The target is an RNA polymerase sigma factor from Streptomyces, possibly just one domain of it; sigma factors direct bacterial polymerase to promoters. The site is a mostly helical surface where aromatic and small aliphatic side chains lie among charged and polar ones.

Target sequence: MTVGPPGVGTRDGDREESDARVIERSRDEPELFAVLYDRYADTVHRYAARRLGPEAAEDLMAETFVTAFQRRHTYDLERADARPWLFGIATNLVGRHRRAEARRFRALARLPAPVEHEEAVADRAVV

The binder is a nanobody, which starts as: QVQLVESGGGLVQAGGSLRLSCAASGSIFDFNEMGWYRQAPGKERELVAAIFLEGDPRYADSVKGRFTISRDNAKNTVYLQMNSLKPEDTAVYYCNFLQFLFKGGGFKIIMYWGKGTPVTVSS

Backbone model:
Amino acid sequence: MTVGPPGVGTRDGDREESDARVIERSRDEPELFAVLYDRYADTVHRYAARRLGPEAAEDLMAETFVTAFQRRHTYDLERADARPWLFGIATNLVGRHRRAEARRFRALARLPAPVEHEEAVADRAVV
Amino acid sequence: QVQLVESGGGLVQAGGSLRLSCAASGSIFDFNEMGWYRQAPGKERELVAAIFLEGDPRYADSVKGRFTISRDNAKNTVYLQMNSLKPEDTAVYYCNFLQFLFKGGGFKIIMYWGKGTPVTVSS
Repeated sequence: MTVGPPGVGTRDGDREESDARVIERSRDEPELFAVLYDRYADTVHRYAARRLGPEAAEDLMAETFVTAFQRRHTYDLERADARPWLFGIATNLVGRHRRAEARRFRALARLPAPVEHEEAVADRAVV
Repeated sequence: QVQLVESGGGLVQAGGSLRLSCAASGSIFDFNEMGWYRQAPGKERELVAAIFLEGDPRYADSVKGRFTISRDNAKNTVYLQMNSLKPEDTAVYYCNFLQFLFKGGGFKIIMYWGKGTPVTVSS
């Protein structure tokens, strides 16, 4: 992005920066990808919760954005709106998760499922 | 802090094979990607291969079919099996460790680089 002299419409451009522009810039400044997360994390989370339930939704939402970050170099920059791309990734991951659950369900033959500890996440986040 | 220890580089004849290893230690988060970049003299550093946890390996077009990336999550170690090596593969190979932190509704990316291991492929 070429910025003109101060006061030339570039400030409005920063506020209206497209998803494609954010993704493009994130190729050189990886931390800028967080803008895309800030925009769409809630939307992806709701999608994941609707499809897999609330228990799996946080992990699937996280995996969607990690996958998107990994693929930022191949994003079609002519597409200003990244939502179809993010949902494509999320939908693929939902399918993968459902197949893994089906295999686990059949393999475990009704063994008690491991407890998914929401409260343990805080302790694991200590670094 | 994450520390990266690379090994396995060296001199090999064209058509030969090498296996690179990189072990990560320190403060490792649940979501991370490990990979290899390389830099030949006078060129920019380029991606060779990367793998998220245990799946979804990615490769540069120039190495597809010849190189295989894998990892052992119990050891936080990534491997690059390099087969059918060509003189064009000569470079310093750098381990890359990239971890993702989802905290307080936010998203943070932290990157670490190894010191590099030289690979020379002679004609």

Numbering is sequential along each chain and follows no antibody scheme. All structures and outcomes here are computed, and none has been measured.

At the start, the binder's CDR3 supplies most of the interface. Its L98 and F100 lie against target F69, with F100 also reaching V66. Binder F102 meets target Y37, A62 and V66, while binder F107 covers F33, A34 and Y37. The loop's I109 and M111 rest on target P30, with I109 also touching F69. Outside CDR3, binder F31 sits on target A62, and binder E33, F52 and R58 gather around target Q70.

The first variant, F102→W/I109→W, underperforms badly in silico. Both mutations enlarge CDR3 side chains already in contact with the target, one at Y37, A62 and V66, the other at P30 and F69. No reliable pose emerges. There may be too little room for an indole at one or both sites, and the starting design remains the template.

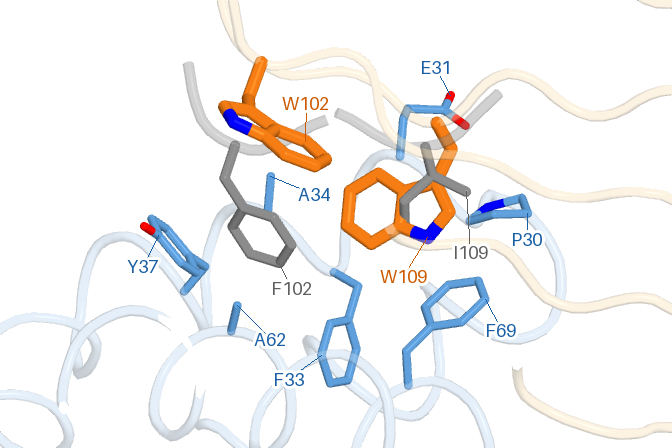
F102→W/I109→W laid onto the earlier pose near target P30, Y37, A62 and F69, with old side chains gray, new ones orange and target residues blue. Only one of the repeated predictions is pictured each time, with dashes for its possible hydrogen bonds; the text follows the consensus of the predictions, so the two can differ.

D30→G/F100→V is favored by the calculation and becomes the template. In CDR1, D30 only grazes target R124, and glycine makes no lasting contact. In CDR3, valine keeps target F69 but gives up V66. The binder shifts, and its F107 gains target F65. Removing bulk may let the loop settle better, although the two mutations cannot be separated.

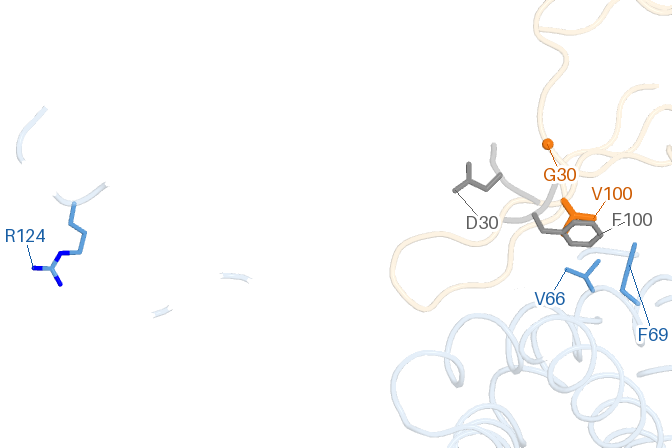
D30→G/F100→V with target V66, F69 and R124.

With F107→S/I109→F, predicted binding is stronger again, and both mutations are carried forward. Serine retains only target Y37 from the broad patch that F107 covers. The new F109 takes over target F33 and A34 while keeping isoleucine's contacts with P30, E31 and F69. As the pose adjusts, binder F102 gains target F33 and F65, and binder F31 gains F69. In effect, a ring moves along CDR3, apparently letting F102 and F109 share the hydrophobic surface.

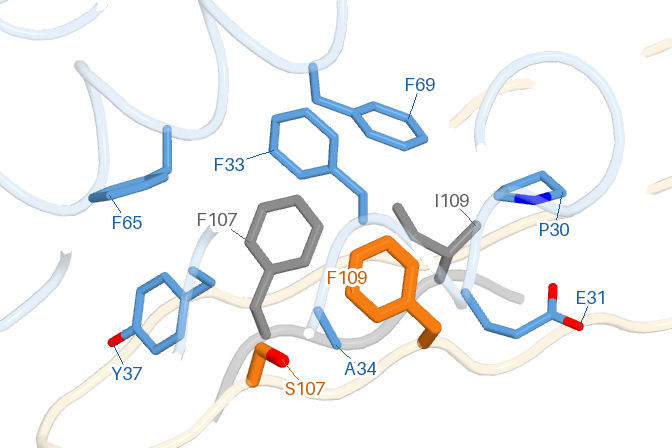
F107→S/I109→F beside target P30, F33, A34, Y37 and F69.

R58→S/G105→S is inferior by the score. Serine in CDR2 removes a positive charge near target R72 and still touches H73, while S105 in CDR3 just brushes target Y37 and D38. Contact with target F69 passes from binder F31 to F52. Relieving repulsion ought to help, so these contacts do not readily explain the loss.

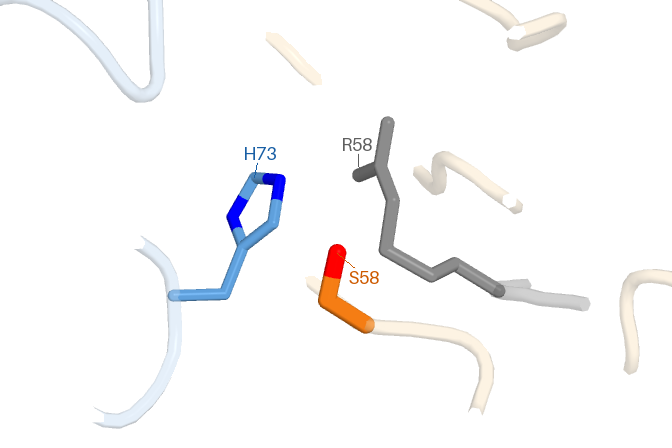
R58→S next to target H73.

F102→Y/F109→I is expected to hurt greatly. The template's F102 lies among target F33, Y37, A62, F65 and V66, a largely nonpolar setting where a hydroxyl could be costly to bury. Isoleucine returns to binder position 109, now without F107 to cover target F33 and A34. Either could explain why the variant cannot be placed with confidence.

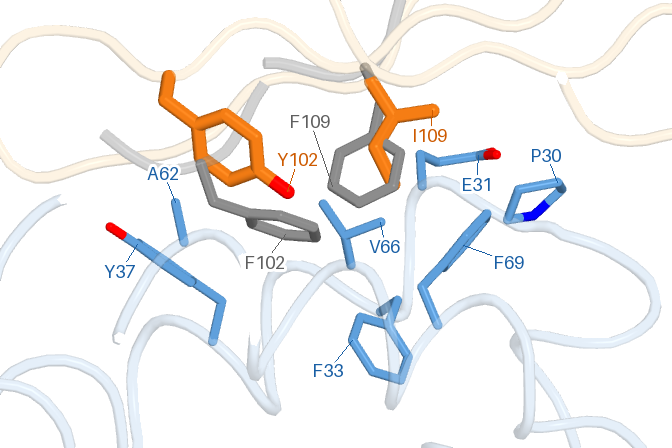
F102→Y/F109→I on the earlier pose, with target P30, F33, Y37, V66 and F69.

The calculation strongly disfavors R58→H/F102→Y/G106→F. The binder adopts a different pose, in which Y102 leaves the hydrophobic patch for target A41, H45 and M61 and hydrogen bonds to D42. Binder H58 only skims target Q70, and F106 finds no steady partner where glycine lightly touches Y37. The new hydrogen bond seems a poor exchange for the lost packing.

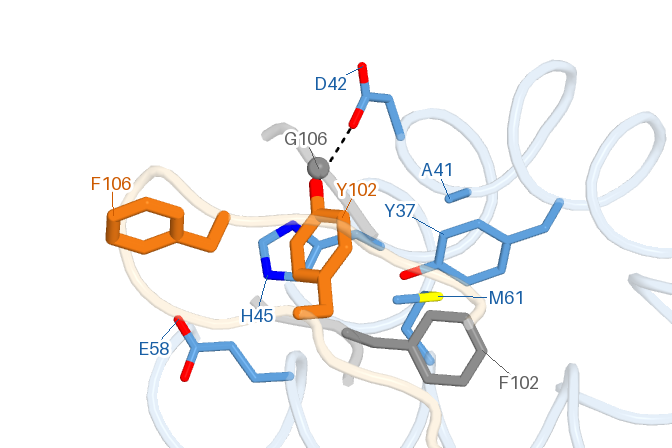
F102→Y/G106→F near target A41, D42, H45 and M61, with the old binder laid onto the new pose.

Predicted binding is far weaker for F31→I/F102→N/S107→M. This removes the CDR1 ring that lies on target V66, F69 and Q70, puts a small amide at the hydrophobic center, and lengthens the side chain beside target Y37. The model finds no dependable arrangement. Lost aromatic packing is a plausible cause, though no single mutation can be blamed.

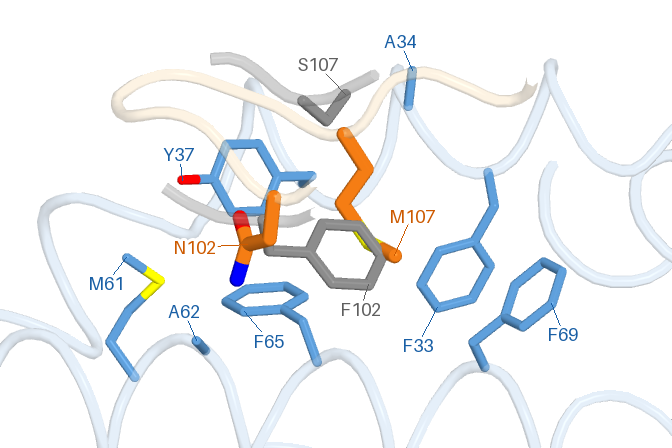
F102→N/S107→M on the earlier pose, among target F33, Y37, A62 and F65.

F52→L/F102→E also underperforms by a wide margin in silico. Leucine replaces the CDR2 ring resting on target Q70, and glutamate replaces the ring against target F33, F65 and their neighbors. The pose is too uncertain to read, but burying a carboxylate there without a countercharge should be expensive.

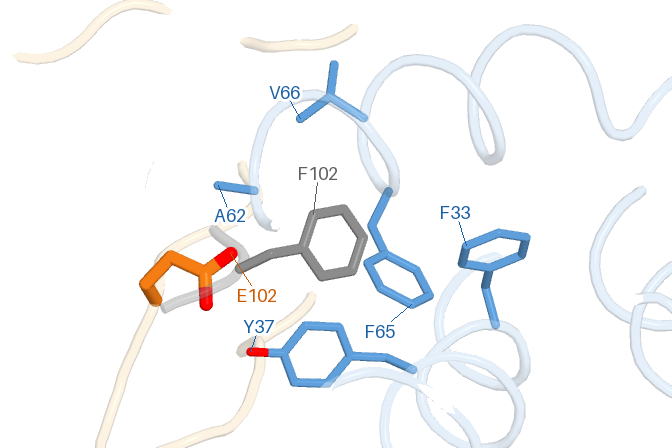
F102→E on the earlier pose, with target F33, Y37, A62, F65 and V66.

By the score, F31→Y/E54→R is far inferior. In a shifted pose, binder Y31 keeps target V66 but trades F69 and Q70 for A62 and E63, and binder F52 picks up V66. Position 54 in CDR2 makes no stable contact with either charge. That points toward the added hydroxyl, although the charge reversal could act at a distance.

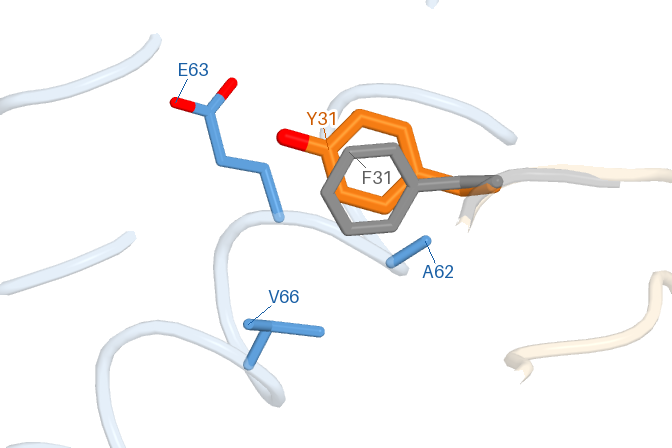
F31→Y with target A62, E63 and V66, the old binder superposed on the new pose.

L98→F/F109→H is heavily disfavored by the calculation. Both template residues touch target P30 and F69, and F109 extends over E31, F33 and A34. A larger residue at 98 may crowd this shared surface, while histidine is a more polar cover for it. With no trustworthy pose, both ideas remain inferences.

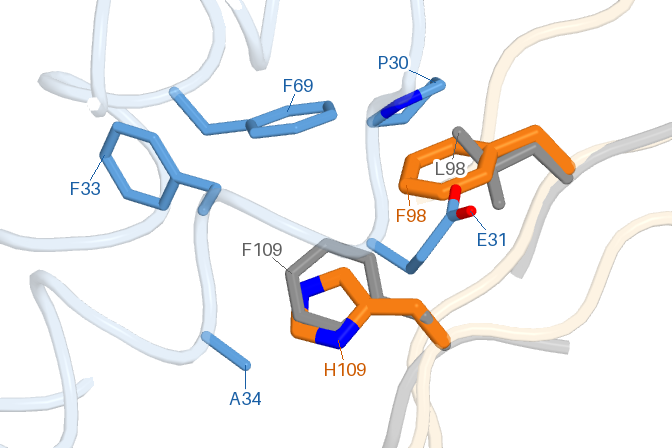
L98→F/F109→H on the earlier pose, against target P30, F33, A34 and F69.

For F102→Y/G106→H/S107→A, predicted binding is much weaker. Tyrosine again replaces the central phenylalanine, this time with binder F109 intact and two small residues beside target Y37 altered. The complex has no well-defined geometry. Suspicion of the hydroxyl grows, but losing glycine's flexibility could also contribute.

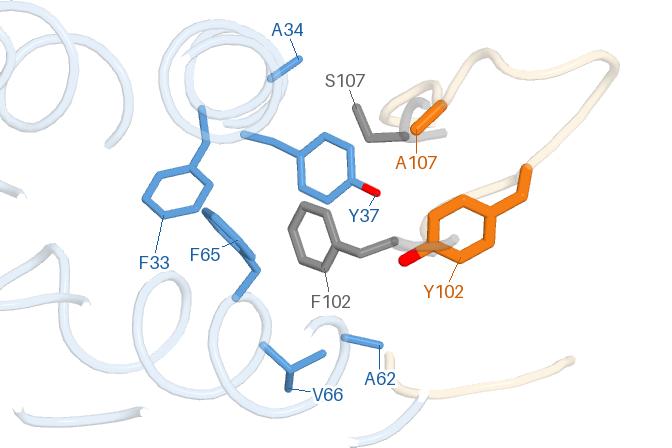
F102→Y/S107→A on the earlier pose, near target F33, Y37, F65 and V66.

K103→R/M111→F is about level with the template in silico and is not kept. Binder residue 103 hydrogen bonds to target Y37 through a backbone interaction, which survives the exchange of basic side chains. F111 keeps methionine's contact with target P30 and adds E31, without evident benefit.

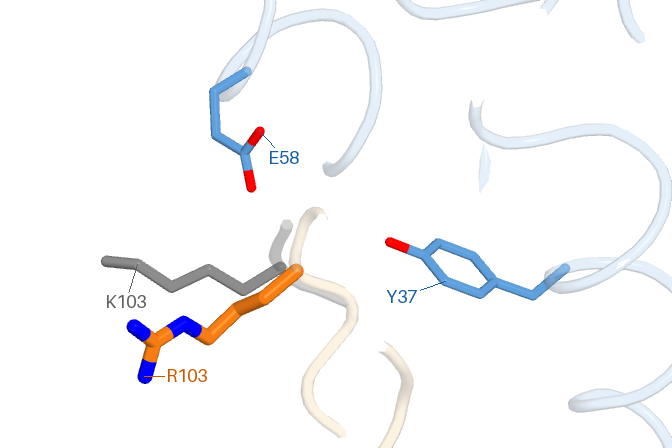
K103→R beside target Y37 and E58.

F102→Y/S107→L is expected to hurt severely. Leucine adds bulk against target Y37, tyrosine brings its hydroxyl to the adjoining hydrophobic patch, and no convincing pose results. Tyrosine at binder position 102 has now fared badly with several different partners, making it the likeliest common cause.

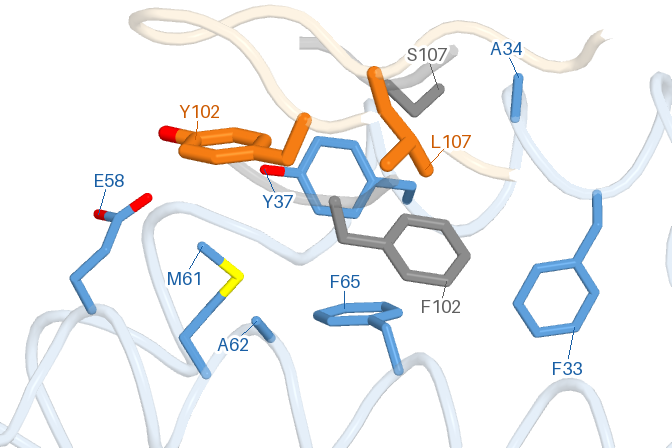
F102→Y/S107→L on the earlier pose, with target F33, Y37, M61 and F65.

R58→S/F102→W/K103→Y falls far below the template by the score. The pose shifts, and W102 lies on target D42, H45, E58 and M61, hydrogen bonding to H45. Binder S58 and Y103 lose their predecessors' contacts with target H73 and Y37, and binder V100 comes off F69. Like tyrosine earlier, tryptophan ends up in more polar surroundings, suggesting that it fits the original patch poorly.

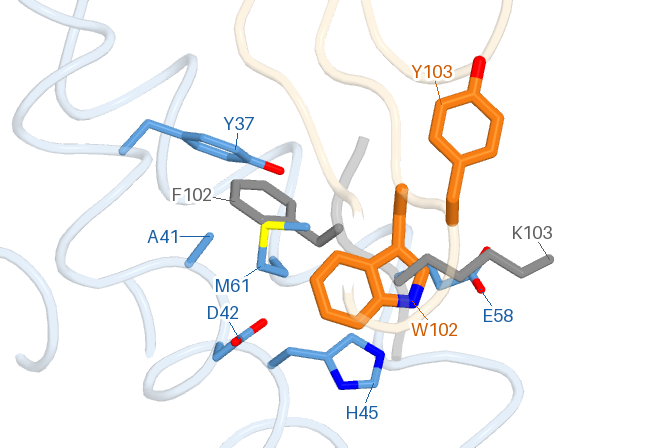
F102→W/K103→Y near target D42, H45, E58 and M61, with the old binder laid onto the new pose.

In silico, R58→Y/G104→W greatly underperforms. Y58 still touches target H73. In CDR3, G104 makes backbone hydrogen bonds with target Y37 and E58; tryptophan keeps only the latter and leans on H45 and E58. The binder moves, its E33 forming a salt bridge with target R72 and its F52 reaching F69. Given these gains, the contacts alone do not account for so large a loss.

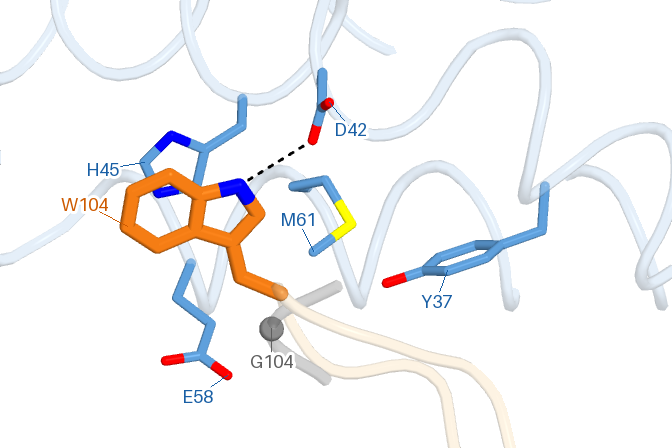
G104→W with target Y37, H45, E58 and M61.

F52→N/K103→R/G105→R leaves predicted binding essentially unchanged, so the template stands. Asparagine keeps only a trace of the ring's contact with target Q70, R103 preserves the backbone bond to Y37, and position 105, previously unengaged, forms a salt bridge with target D42. A gain and a loss may cancel, or both may matter little.

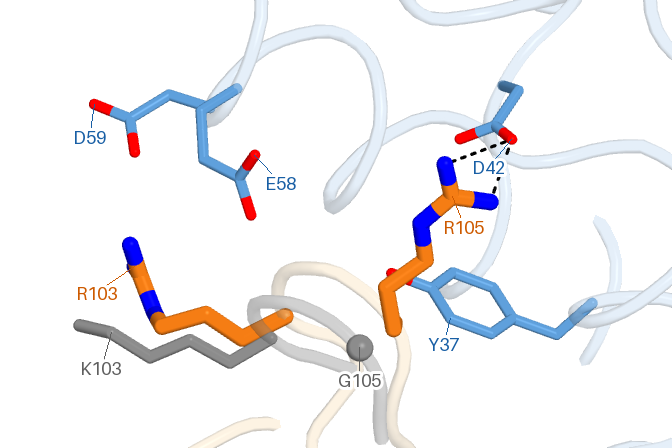
K103→R/G105→R near target Y37, D42, E58 and D59, the old binder superposed on the new pose.

R58→N/K103→R is sharply disfavored by the calculation. Asparagine leaves target H73 and scarcely reaches Q70, and R103 no longer bonds to target Y37. In the shifted pose, binder F31 loses target F69 and Q70, while binder F52 gains V66. Because K103→R is tolerated in other combinations, the loss of R58 is the more likely cause.

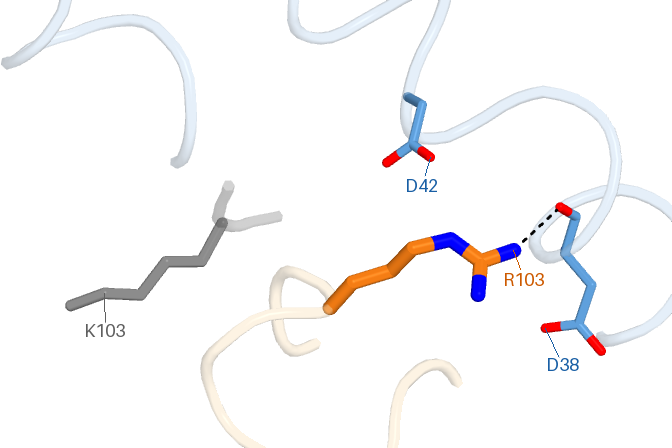
K103→R with target D38 and D42, the old binder laid onto the new pose.

G104→P/G106→S/M111→Q outperforms the template in silico and replaces it. Proline exchanges glycine's backbone hydrogen bonds for packing against target E58 and M61, while S106 supplies a backbone bond to target Y37. Q111 only brushes target P30 and E31, loosening methionine's contact with P30. Replacing two glycines may stiffen CDR3 in a useful conformation, but the credit belongs to the mutations as a group.

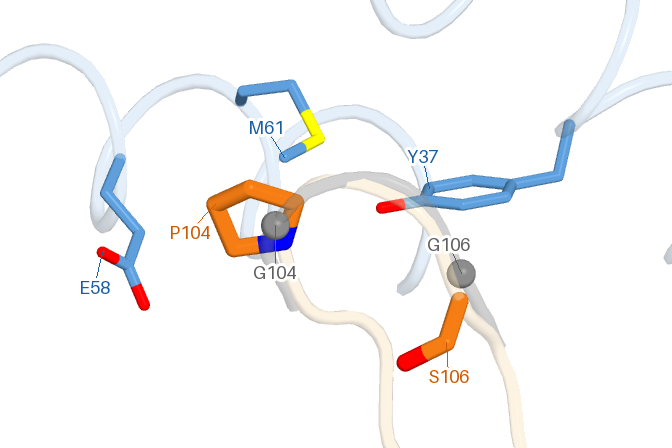
G104→P/G106→S against target Y37, E58 and M61.

The best design of the run therefore carries D30→G/F100→V/G104→P/G106→S/S107 and F109, the last two from F107→S/I109→F, together with M111→Q. It is far superior to the start by the score, and its interface is predicted with confidence.

Its sequence is: QVQLVESGGGLVQAGGSLRLSCAASGSIFGFNEMGWYRQAPGKERELVAAIFLEGDPRYADSVKGRFTISRDNAKNTVYLQMNSLKPEDTAVYYCNFLQVLFKPGSSKFIQYWGKGTPVTVSS

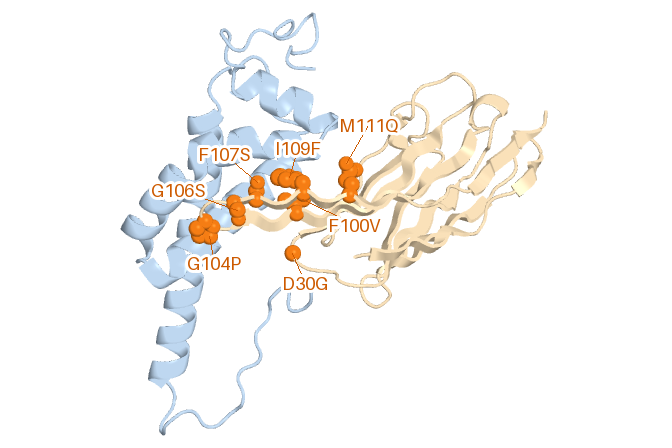
The whole final complex, with the target pale blue, the binder pale orange and side chains that differ from the start as orange spheres.

What the predictions favor against this target is a pair of CDR3 phenylalanines on its hydrophobic helical surface. Binder F102 covers target F33, Y37, A62, F65 and V66, and binder F109 covers target P30, E31, F33, A34 and F69. Every variant that replaces either ring fares far worse, although each carries other mutations too. Binder F31, L98 and a compact V100 complete the nonpolar packing around target F69.

Between the two rings, the calculation prefers modest side chains: proline at binder position 104 against target E58 and M61, and serines at 106 and 107 beside target Y37, which takes backbone hydrogen bonds from binder residues 103 and 106. In CDR2, R58 appears worth keeping despite nearby target R72. It touches and hydrogen bonds to target H73 in the final model, and every variant lacking it underperforms. Binder positions 52, 105 and 111 seem more permissive.

The things to avoid, by these predictions, are extra size, polarity or charge at binder position 102, even a single hydroxyl, and, on thinner evidence, polar rings at 31 or 109 and bulky aromatics at 98 or 104. New hydrogen bonds at the rim are not expected to make up for displacing the hydrophobic core.